# Varying a minibinder against gamma-glutamylcyclotransferase

The target is a bacterial gamma-glutamylcyclotransferase.

Target sequence: MITKLQPHQVFVYGANLAGRHGAGAAKQAMQWGAVYGRDGLSGQTYGICTKDAQIRTLPLHRIQEHVSEFLYESEERPQLEFLVTRIGCGLAGYTDEQIAPMFRHASANVKLPELWVKLLSAQQK

Starting binder sequence: MDLDRIPSNGEEYFAALRRLSRAEQLAAVTDFIRYNARVVAKVLRKGEEAPGELSPKEQRLYAFLKQLDKEYGIGEILREIRRQ

Backbone model:
């Protein structure tokens, strides 16, 4: 569990399209600069949308589009370290096996959950 | 090569595409655009509305997208993506 951030670290959490950060990792992100009404990079946080404005889970292909954007943005900021939570899992309802492959070409400054690192290592396709 | 990944080197991407049949090339390019729809939309808008604000990486992606359109005629897909 991430409880502290160094100045160069960015907390990456599952957001909704309305930017309402009221539960789970999104509520935790408020202490590090997540802003009501905003996803993406804000303070020491990055919100990847996994739910719509009515807090219903997005289809996987929509989550993939947001993950792709995150990976592109993180690669542009190699001085930052992005600490990724298990977005799309738990309350959002997808499995780690469904979400982890979306991060398969994450750059070195993106730190994935240990389970996802193991899953990606075992998946050679 | 992962053809859904935004390439650092467009020439290598085109070389990988050309190993495929023409039909497979068009399918792969379409998948690439849709997979990266949010990034593509942002770069297209910026390149058309504020080209001086494109970073060097964004300039390379913008040029790559224009080359894809020239080679495969994907202007309609790009217009659809830009409207998002």
């Amino acid at each position: 569990m991430i409880t502290k951030l160094q100045p160069h670290q960015v907390f990456v959490y599952g957001a909704n399209l309305a930017g309402r950060h009221g539960a789970g990792a999104a509520k935790q992100a408020m202490q590090w600069g997540a802003v009501y009404g905003r996803d993406g990079l804000s303070g020491q946080t990055y919100g990847i949308c996994t739910k719509d404005a009515q807090i219903r889970t997005l289809p996987l292909h929509r989550i993939q589009e947001h993950v792709s954007e995150f990976l592109y943005e993180s690669e542009e900021r190699p001085q930052l370290e992005f600490l990724v939570t298990r977005i799309g899992c738990g309350l959002a309802g997808y499995t780690d096996e469904q979400i982890a492959p979306m991060f398969r070409h994450a750059s070195a400054n993106v730190k994935l959950p240990e389970l996802w690192v193991k899953l990606l290592s075992a998946q050679q396709k | 090569m992962d053809l859904d990944r935004i390439p650092s080197n467009g020439e290598e991407y085109f070389a990988a595409l050309r190993r495929l049949s023409r039909a497979e090339q068009l399918a792969a390019v379409t998948d690439f655009i849709r997979y990266n729809a949010r990034v593509v939309a942002k770069v297209l808008r910026k390149g058309e509305e504020a080209p001086g604000e494109l970073s060097p990486k964004e300039q390379r992606l913008y040029a790559f997208l224009k080359q894809l359109d020239k080679e495969y005629g994907i202007g309609e897909i790009l217009r659809e993506i830009r409207r998002q």

All structures and binding effects described here were computed rather than measured, so however plausible, they remain predictions.

## 1. Glu58Met

Glu58, in the binder's third helix, only grazed the target's Tyr72. Replacing it with methionine left predicted binding essentially unchanged. Met58 brushed the same ring just as lightly, so the greasier side chain apparently found little to grip. The starting design remained the template, the best design so far and the basis for the next variant.

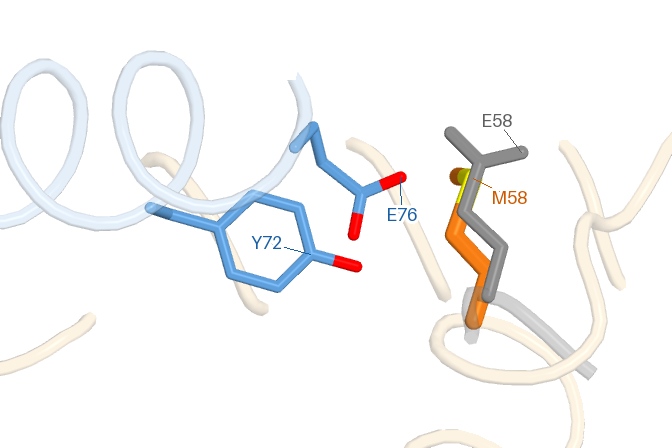
Glu58Met near the target's Tyr72 and Glu76, with the old side chain in gray, the new one in orange and target residues in blue. Dashes in these pictures mark polar contacts in a single prediction; the text counts only contacts that most of the models share.

## 2. Ala37Val/Arg38Tyr

In the binder's second helix, Ala37 rested against the target's Glu65. Its neighbor Arg38 lay along Glu65, His66 and Glu69, hydrogen-bonding to the histidine and forming a salt bridge with Glu69.

This variant was far less likely to bind, by the model, and could not be placed reliably on the target. Branched valine may have crowded Glu65, or tyrosine's ring may have fitted poorly among the acidic side chains. The two effects could not be separated, and neither substitution was kept.

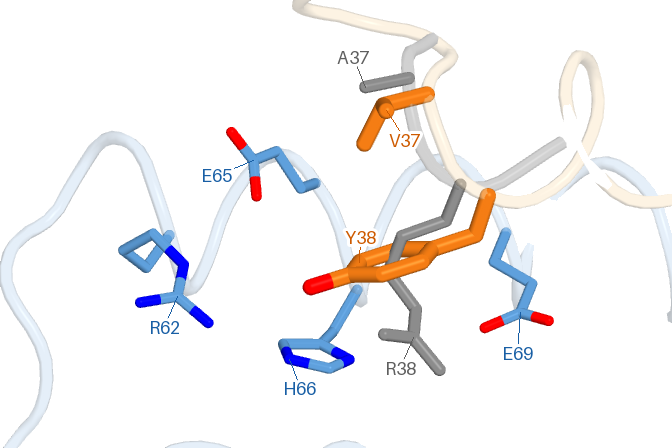
Ala37Val/Arg38Tyr with the target's Arg62, Glu65, His66 and Glu69.

## 3. Asn36His

Asn36, also in the binder's second helix, formed a hydrogen bond with the target's Ser68. Histidine here was predicted to strengthen binding, and the variant became the template. His36 bonded to the same serine, so the contacts alone did not explain the gain. Its ring may have held a polar nitrogen in a better position.

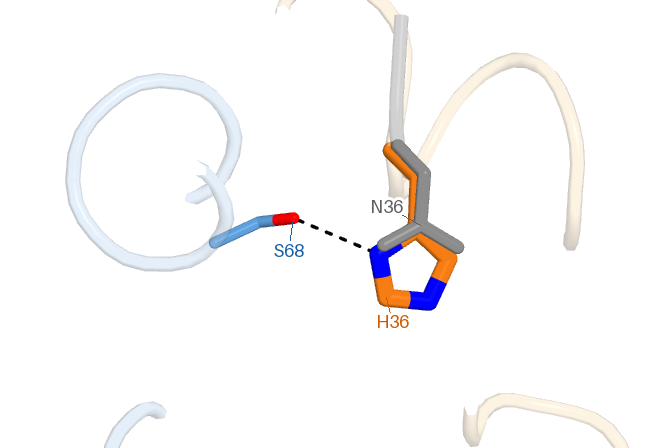
Asn36His beside the target's Ser68.

## 4. Arg22Lys

Arg22 sat in the binder's second helix and had no lasting contact with the target. With lysine in its place, the model found binding about as likely as before. Lys22 also stayed clear of the target and preserved the positive charge, which probably explains the indifference. The template kept its arginine.

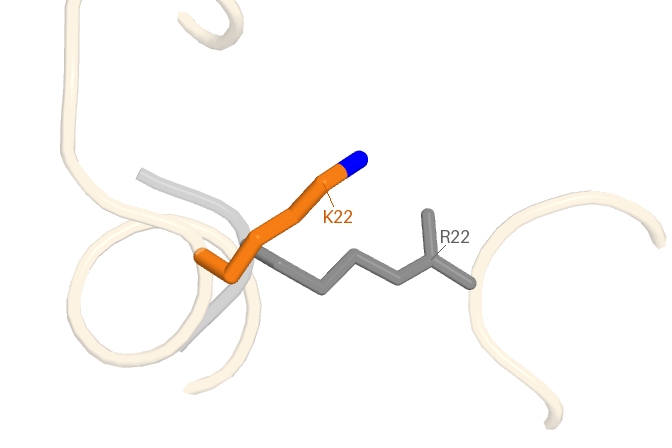
Arg22Lys, with no target residue near enough to be drawn.

## 5. Asp2Asn/Arg5Ala

These substitutions fell in the binder's N-terminal loop. Asp2 formed a salt bridge with the target's Arg104 and both touched and hydrogen-bonded to His105, against which Arg5 also leaned.

The pair was predicted to weaken binding greatly and was dropped. Asn2 retained a hydrogen bond to His105 but had no charge to pair with Arg104, while Ala5 made no consistent contact. Either loss, or both, could have loosened the hold on this target loop.

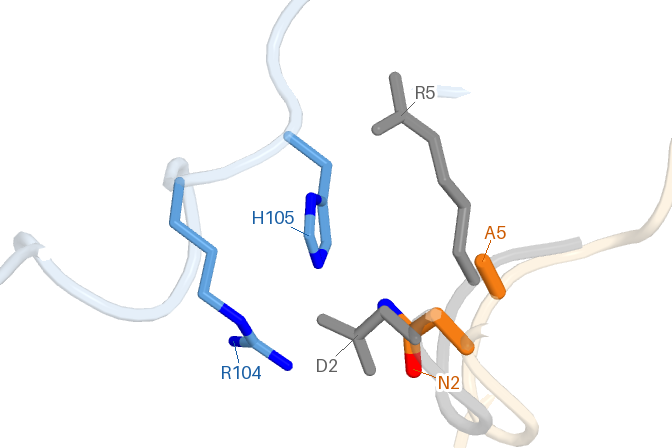
Asp2Asn/Arg5Ala alongside the target's Arg104 and His105.

## 6. Arg38Asn/Lys57His

The binder's Arg38 lay against the target's Glu65, His66 and Glu69, with a hydrogen bond to His66 and a salt bridge to Glu69. Lys57, in the third helix, touched the target's Tyr72 and Glu76 and paired its charge with Glu75 and Glu76.

The variant was predicted to bind more tightly and took over as the template. Asn38 still touched Glu65 and Glu69, and hydrogen-bonded to His66 and Glu69. His57 settled against Tyr72, Glu75 and Glu76 and made a backbone hydrogen bond with Tyr72, while the binder's Ser55 gained a hydrogen bond to Glu76.

Salt bridges had been given up at both positions. Shorter polar side chains may have fitted more snugly, with less flexibility to lose on binding, though the gain could not be assigned to either substitution.

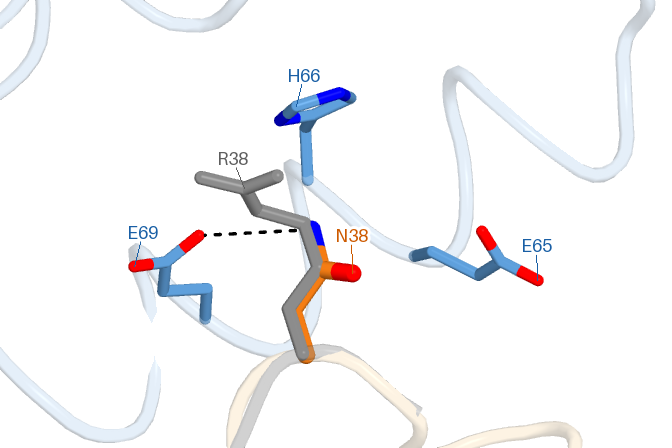
Arg38Asn with the target's Glu65, His66 and Glu69.

## 7. His36Leu

The template's His36 was hydrogen-bonded to the target's Ser68. Leucine made binding much less likely, by the model, which found no dependable arrangement for the complex. Asparagine and histidine could both bond to the serine hydroxyl, whereas leucine's side chain cannot, suggesting that this position needs a polar partner. His36 stayed.

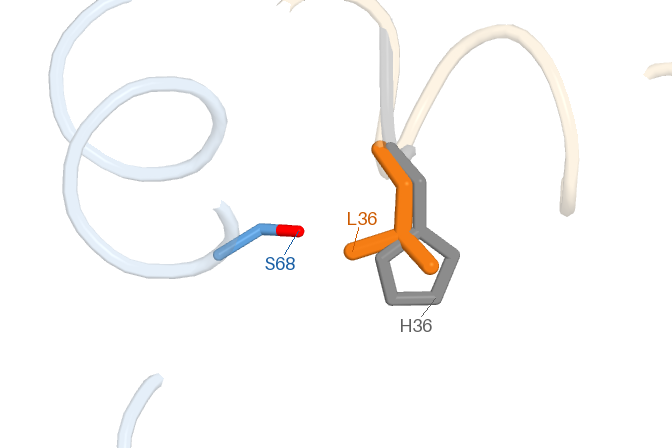
His36Leu near the target's Ser68, with the variant overlaid on the earlier design's pose.

## 8. Gln84Arg

Gln84, the binder's C-terminal residue, made no persistent contact with the target. Arginine was predicted to strengthen binding and was carried into the template. Arg84 formed a salt bridge with the target's Glu65, although it also came close to the like charge of the target's Arg62. The attraction presumably outweighed the repulsion, giving an idle chain end a foothold.

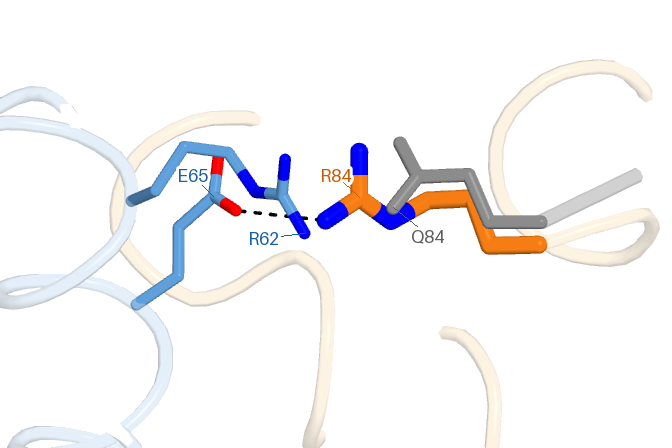
Gln84Arg with the target's Arg62 and Glu65.

## 9. Tyr35Phe

Tyr35, in the binder's second helix, lay against the target's Gln64, shared a backbone hydrogen bond with it and also hydrogen-bonded to Arg104. The phenylalanine variant was predicted to bind far more weakly and was set aside.

Phe35 still touched Gln64, but the hydrogen bonds were gone. The two side chains differ only by a hydroxyl, so that group probably secured the link to Arg104 and helped position the residue.

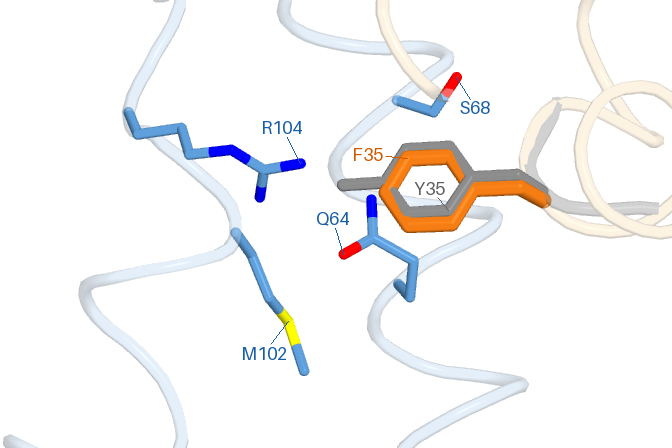
Tyr35Phe among the target's Gln64, Ser68, Met102 and Arg104.

## 10. Asp4Gln/Tyr35Ser

Asp4, in the binder's N-terminal loop, formed a salt bridge with the target's Arg104. Tyr35 hydrogen-bonded to the same arginine, besides its packing and backbone bond at Gln64.

Together, the substitutions were predicted to weaken binding, so the template stood. Gln4 only skimmed Arg104, and Ser35 made glancing contact with Gln64, Glu65 and Ser68, while the binder's His36 now pressed against Ser68. Serine has a hydroxyl but probably lacked the reach to replace tyrosine. The contacts did not reveal why this pair cost less than phenylalanine alone.

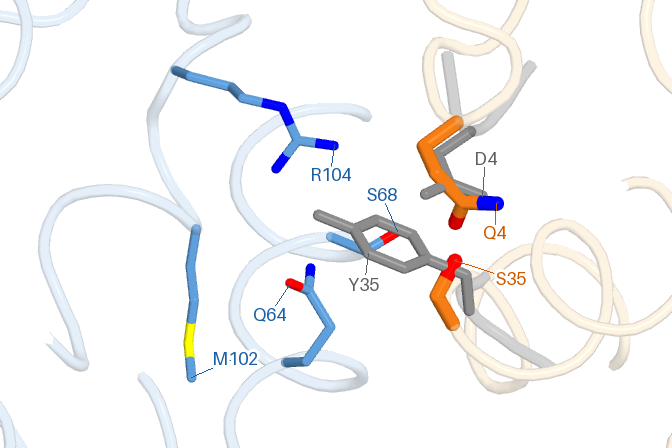
Asp4Gln/Tyr35Ser with the target's Gln64, Ser68, Met102 and Arg104.

## 11. Tyr35Pro

Here proline replaced the binder's Tyr35, the residue bridging the target's Gln64 and Arg104. Predicted binding weakened sharply, and tyrosine was retained.

Pro35 touched Gln64 but made no hydrogen bond to it or to Arg104. Elsewhere, the binder's Ile6 left the target's Tyr72, Ala37 left Glu65, and Asn38 lost its bond to His66. Proline lacks a backbone NH and tends to distort helices, which could explain why the disturbance spread.

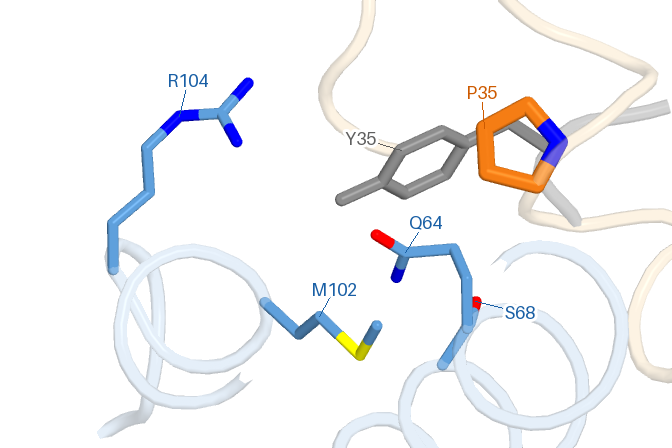
Tyr35Pro near the target's Gln64, Ser68, Met102 and Arg104.

## 12. Lys42His

From the binder's second helix, Lys42 formed salt bridges with the target's Glu69 and Glu73. By the model, the histidine variant was far less likely to bind, and its position on the target was uncertain. Histidine is shorter and mostly uncharged at neutral pH, so it probably could not serve this pair of carboxylates. The template kept Lys42.

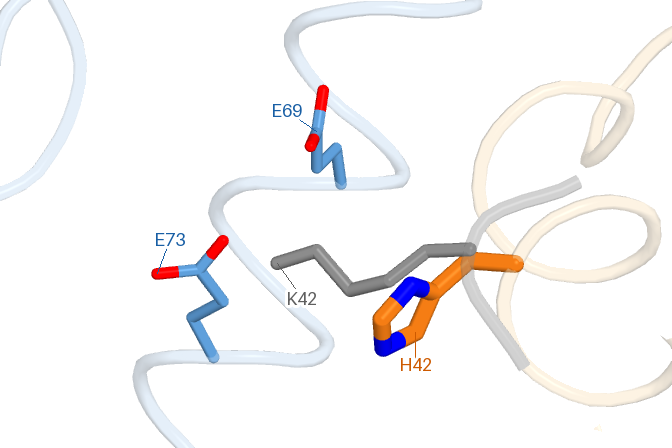
Lys42His facing the target's Glu69 and Glu73.

## 13. Leu61Ala

Leu61, in the binder's third helix, nestled against the target's Tyr72. Trimming it to alanine was predicted to weaken binding severely, and the substitution was discarded.

Ala61 no longer held any contact with the target. The binder's Val43 picked up Tyr72, but Ile6 lost it, Tyr35 lost its bond to Arg104, and Ala37 parted from Glu65. Leucine's bulk likely filled the space beside the aromatic ring and kept the wider interface seated.

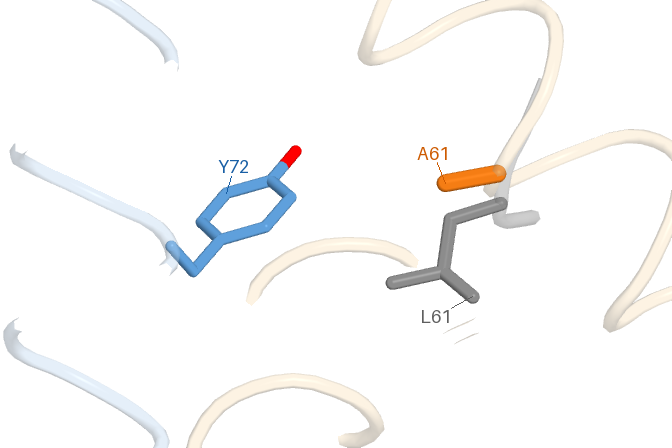
Leu61Ala next to the target's Tyr72.

## 14. Val39His

Val39, in the binder's second helix, was tucked against the target's Glu69 and Tyr72. Histidine made the design much less likely to bind, by the model, and no trustworthy complex emerged. A larger, polar ring may not have fitted a space suited to a compact hydrophobic side chain. Valine remained in the template.

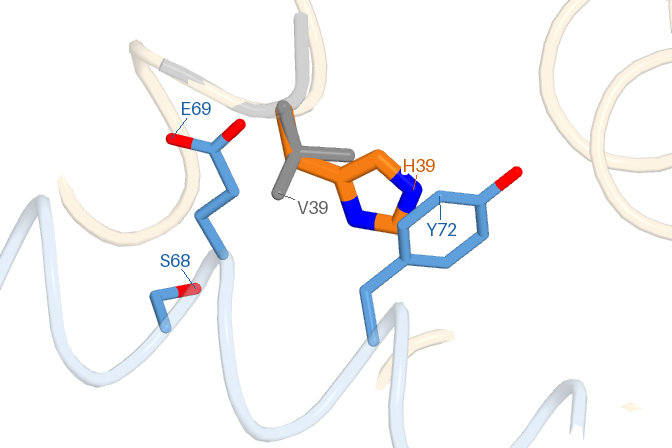
Val39His with the target's Ser68, Glu69 and Tyr72.

## 15. Asn38Val/Glu58Asp

The binder's Asn38 touched the target's Glu65 and Glu69 and hydrogen-bonded to His66 and Glu69. In this template, Glu58 rested on the target's Tyr72, made a backbone hydrogen bond with it and sat near the like-charged Glu76.

Predicted binding was about the same, and the template did not change. Val38 kept the packing but not the hydrogen bonds. Asp58 kept the backbone bond and traded its packing for a further hydrogen bond to Tyr72, still close to Glu76. The binder's Val43 gained contact with Tyr72 and His57 bonded to that residue's backbone, while Val39 lost Glu69 and His57 lost a hydrogen bond to Glu76. Gains may have offset losses, or Asn38's hydrogen bonds may have mattered less than its small size.

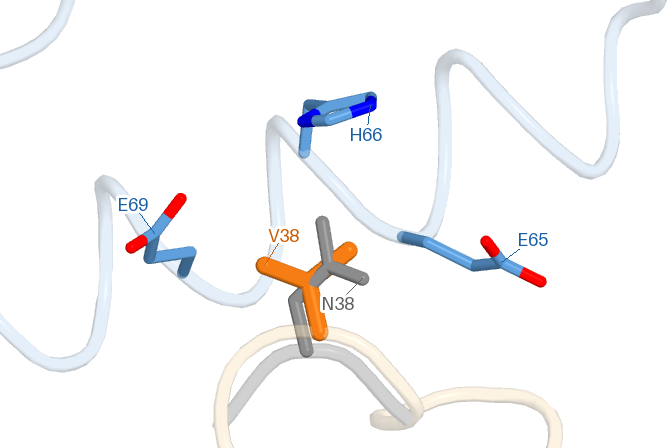
Asn38Val beside the target's Glu65, His66 and Glu69.

## 16. His57Phe

The binder's His57 lay against the target's Tyr72, Glu75 and Glu76, with a backbone hydrogen bond to Tyr72 and a hydrogen bond to Glu76. With phenylalanine, the design was predicted to bind much more weakly, so histidine stayed.

Phe57 touched Tyr72 and Glu76 but bonded to neither. The binder's Glu58 exchanged its backbone bond with Tyr72 for a different hydrogen bond, Ile6 lost Tyr72, and Tyr35 lost its backbone bond with Gln64. Lysine and histidine had both offered polar groups to this acidic patch, so a ring alone was apparently not enough.

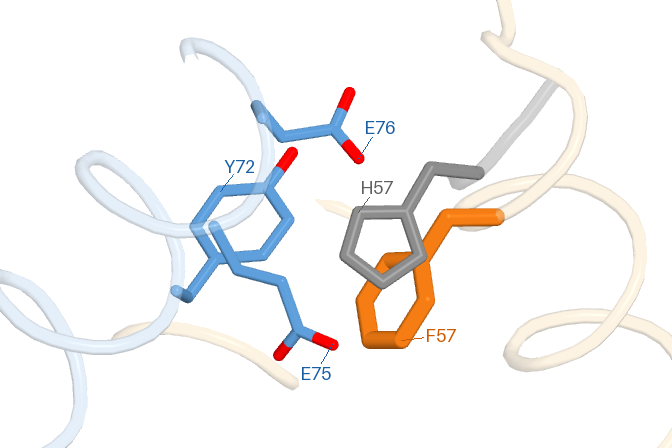
His57Phe against the target's Tyr72, Glu75 and Glu76.

## 17. Arg84Ala

At the binder's C-terminus, Arg84 paired with the target's Glu65 while lying near Arg62. Alanine was predicted to weaken binding substantially and was not adopted. Like the original glutamine, Ala84 formed no stable contact. Relief from the neighboring positive charge seemingly could not make up for the lost salt bridge.

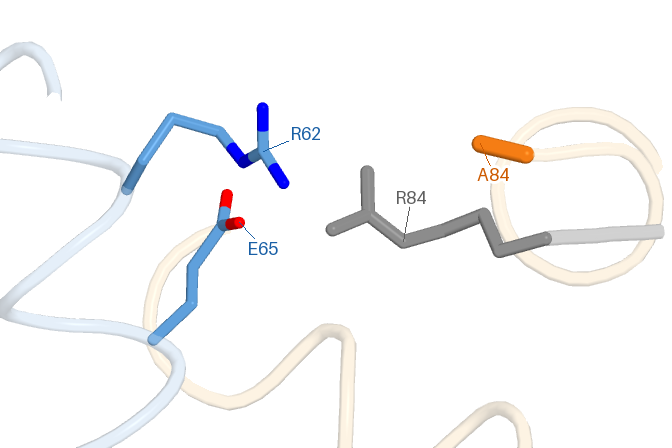
Arg84Ala near the target's Arg62 and Glu65.

## What this target wants from a binder

The best design overall was variant 8, carrying Asn36His/Arg38Asn/Lys57His/Gln84Arg. It had a confidently modelled interface and was predicted to bind far more tightly than the starting design.

Final binder sequence: MDLDRIPSNGEEYFAALRRLSRAEQLAAVTDFIRYHANVVAKVLRKGEEAPGELSPHEQRLYAFLKQLDKEYGIGEILREIRRR

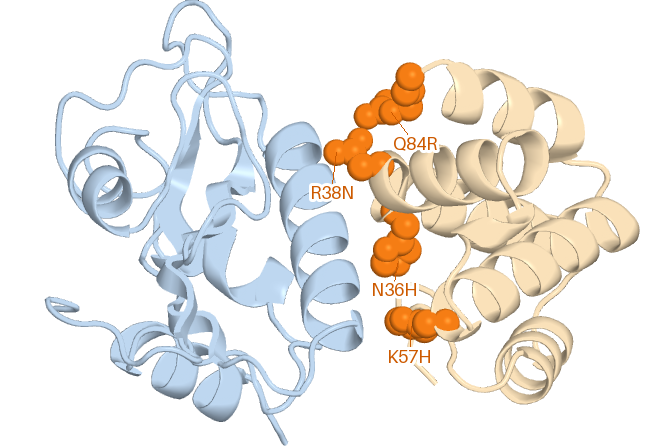
The final complex, with the target in pale blue, the binder in pale orange and side chains that differ from the start as orange spheres.

The predictions favored hydrophobic packing around the target's Tyr72, supplied by the binder's Ile6, compact Val39 and bulkier Leu61. Along the glutamate-rich face of the same target helix, they favored long, positive side chains at binder positions 42, for Glu69 and Glu73, and 84, for Glu65. Not every glutamate needed a salt bridge: the best design had a polar histidine at 57 and a small asparagine at 38.

The model also preferred tyrosine at binder position 35, spanning the target's Gln64 and Arg104, and a hydrogen-bonding residue at 36 for Ser68, with histidine the best tried. At the target's Arg104 and His105, it favored keeping the binder's Asp2, Asp4 and Arg5, though these were only changed in pairs of substitutions. Binder positions 22 and 58 tolerated the replacements tried.

The predictions argued against nonpolar side chains at binder positions 36 and 57, replacing Tyr35, shrinking Leu61, putting a polar ring at 39, enlarging Ala37 together with an aromatic residue at 38, and removing the positive charge at 42 or 84.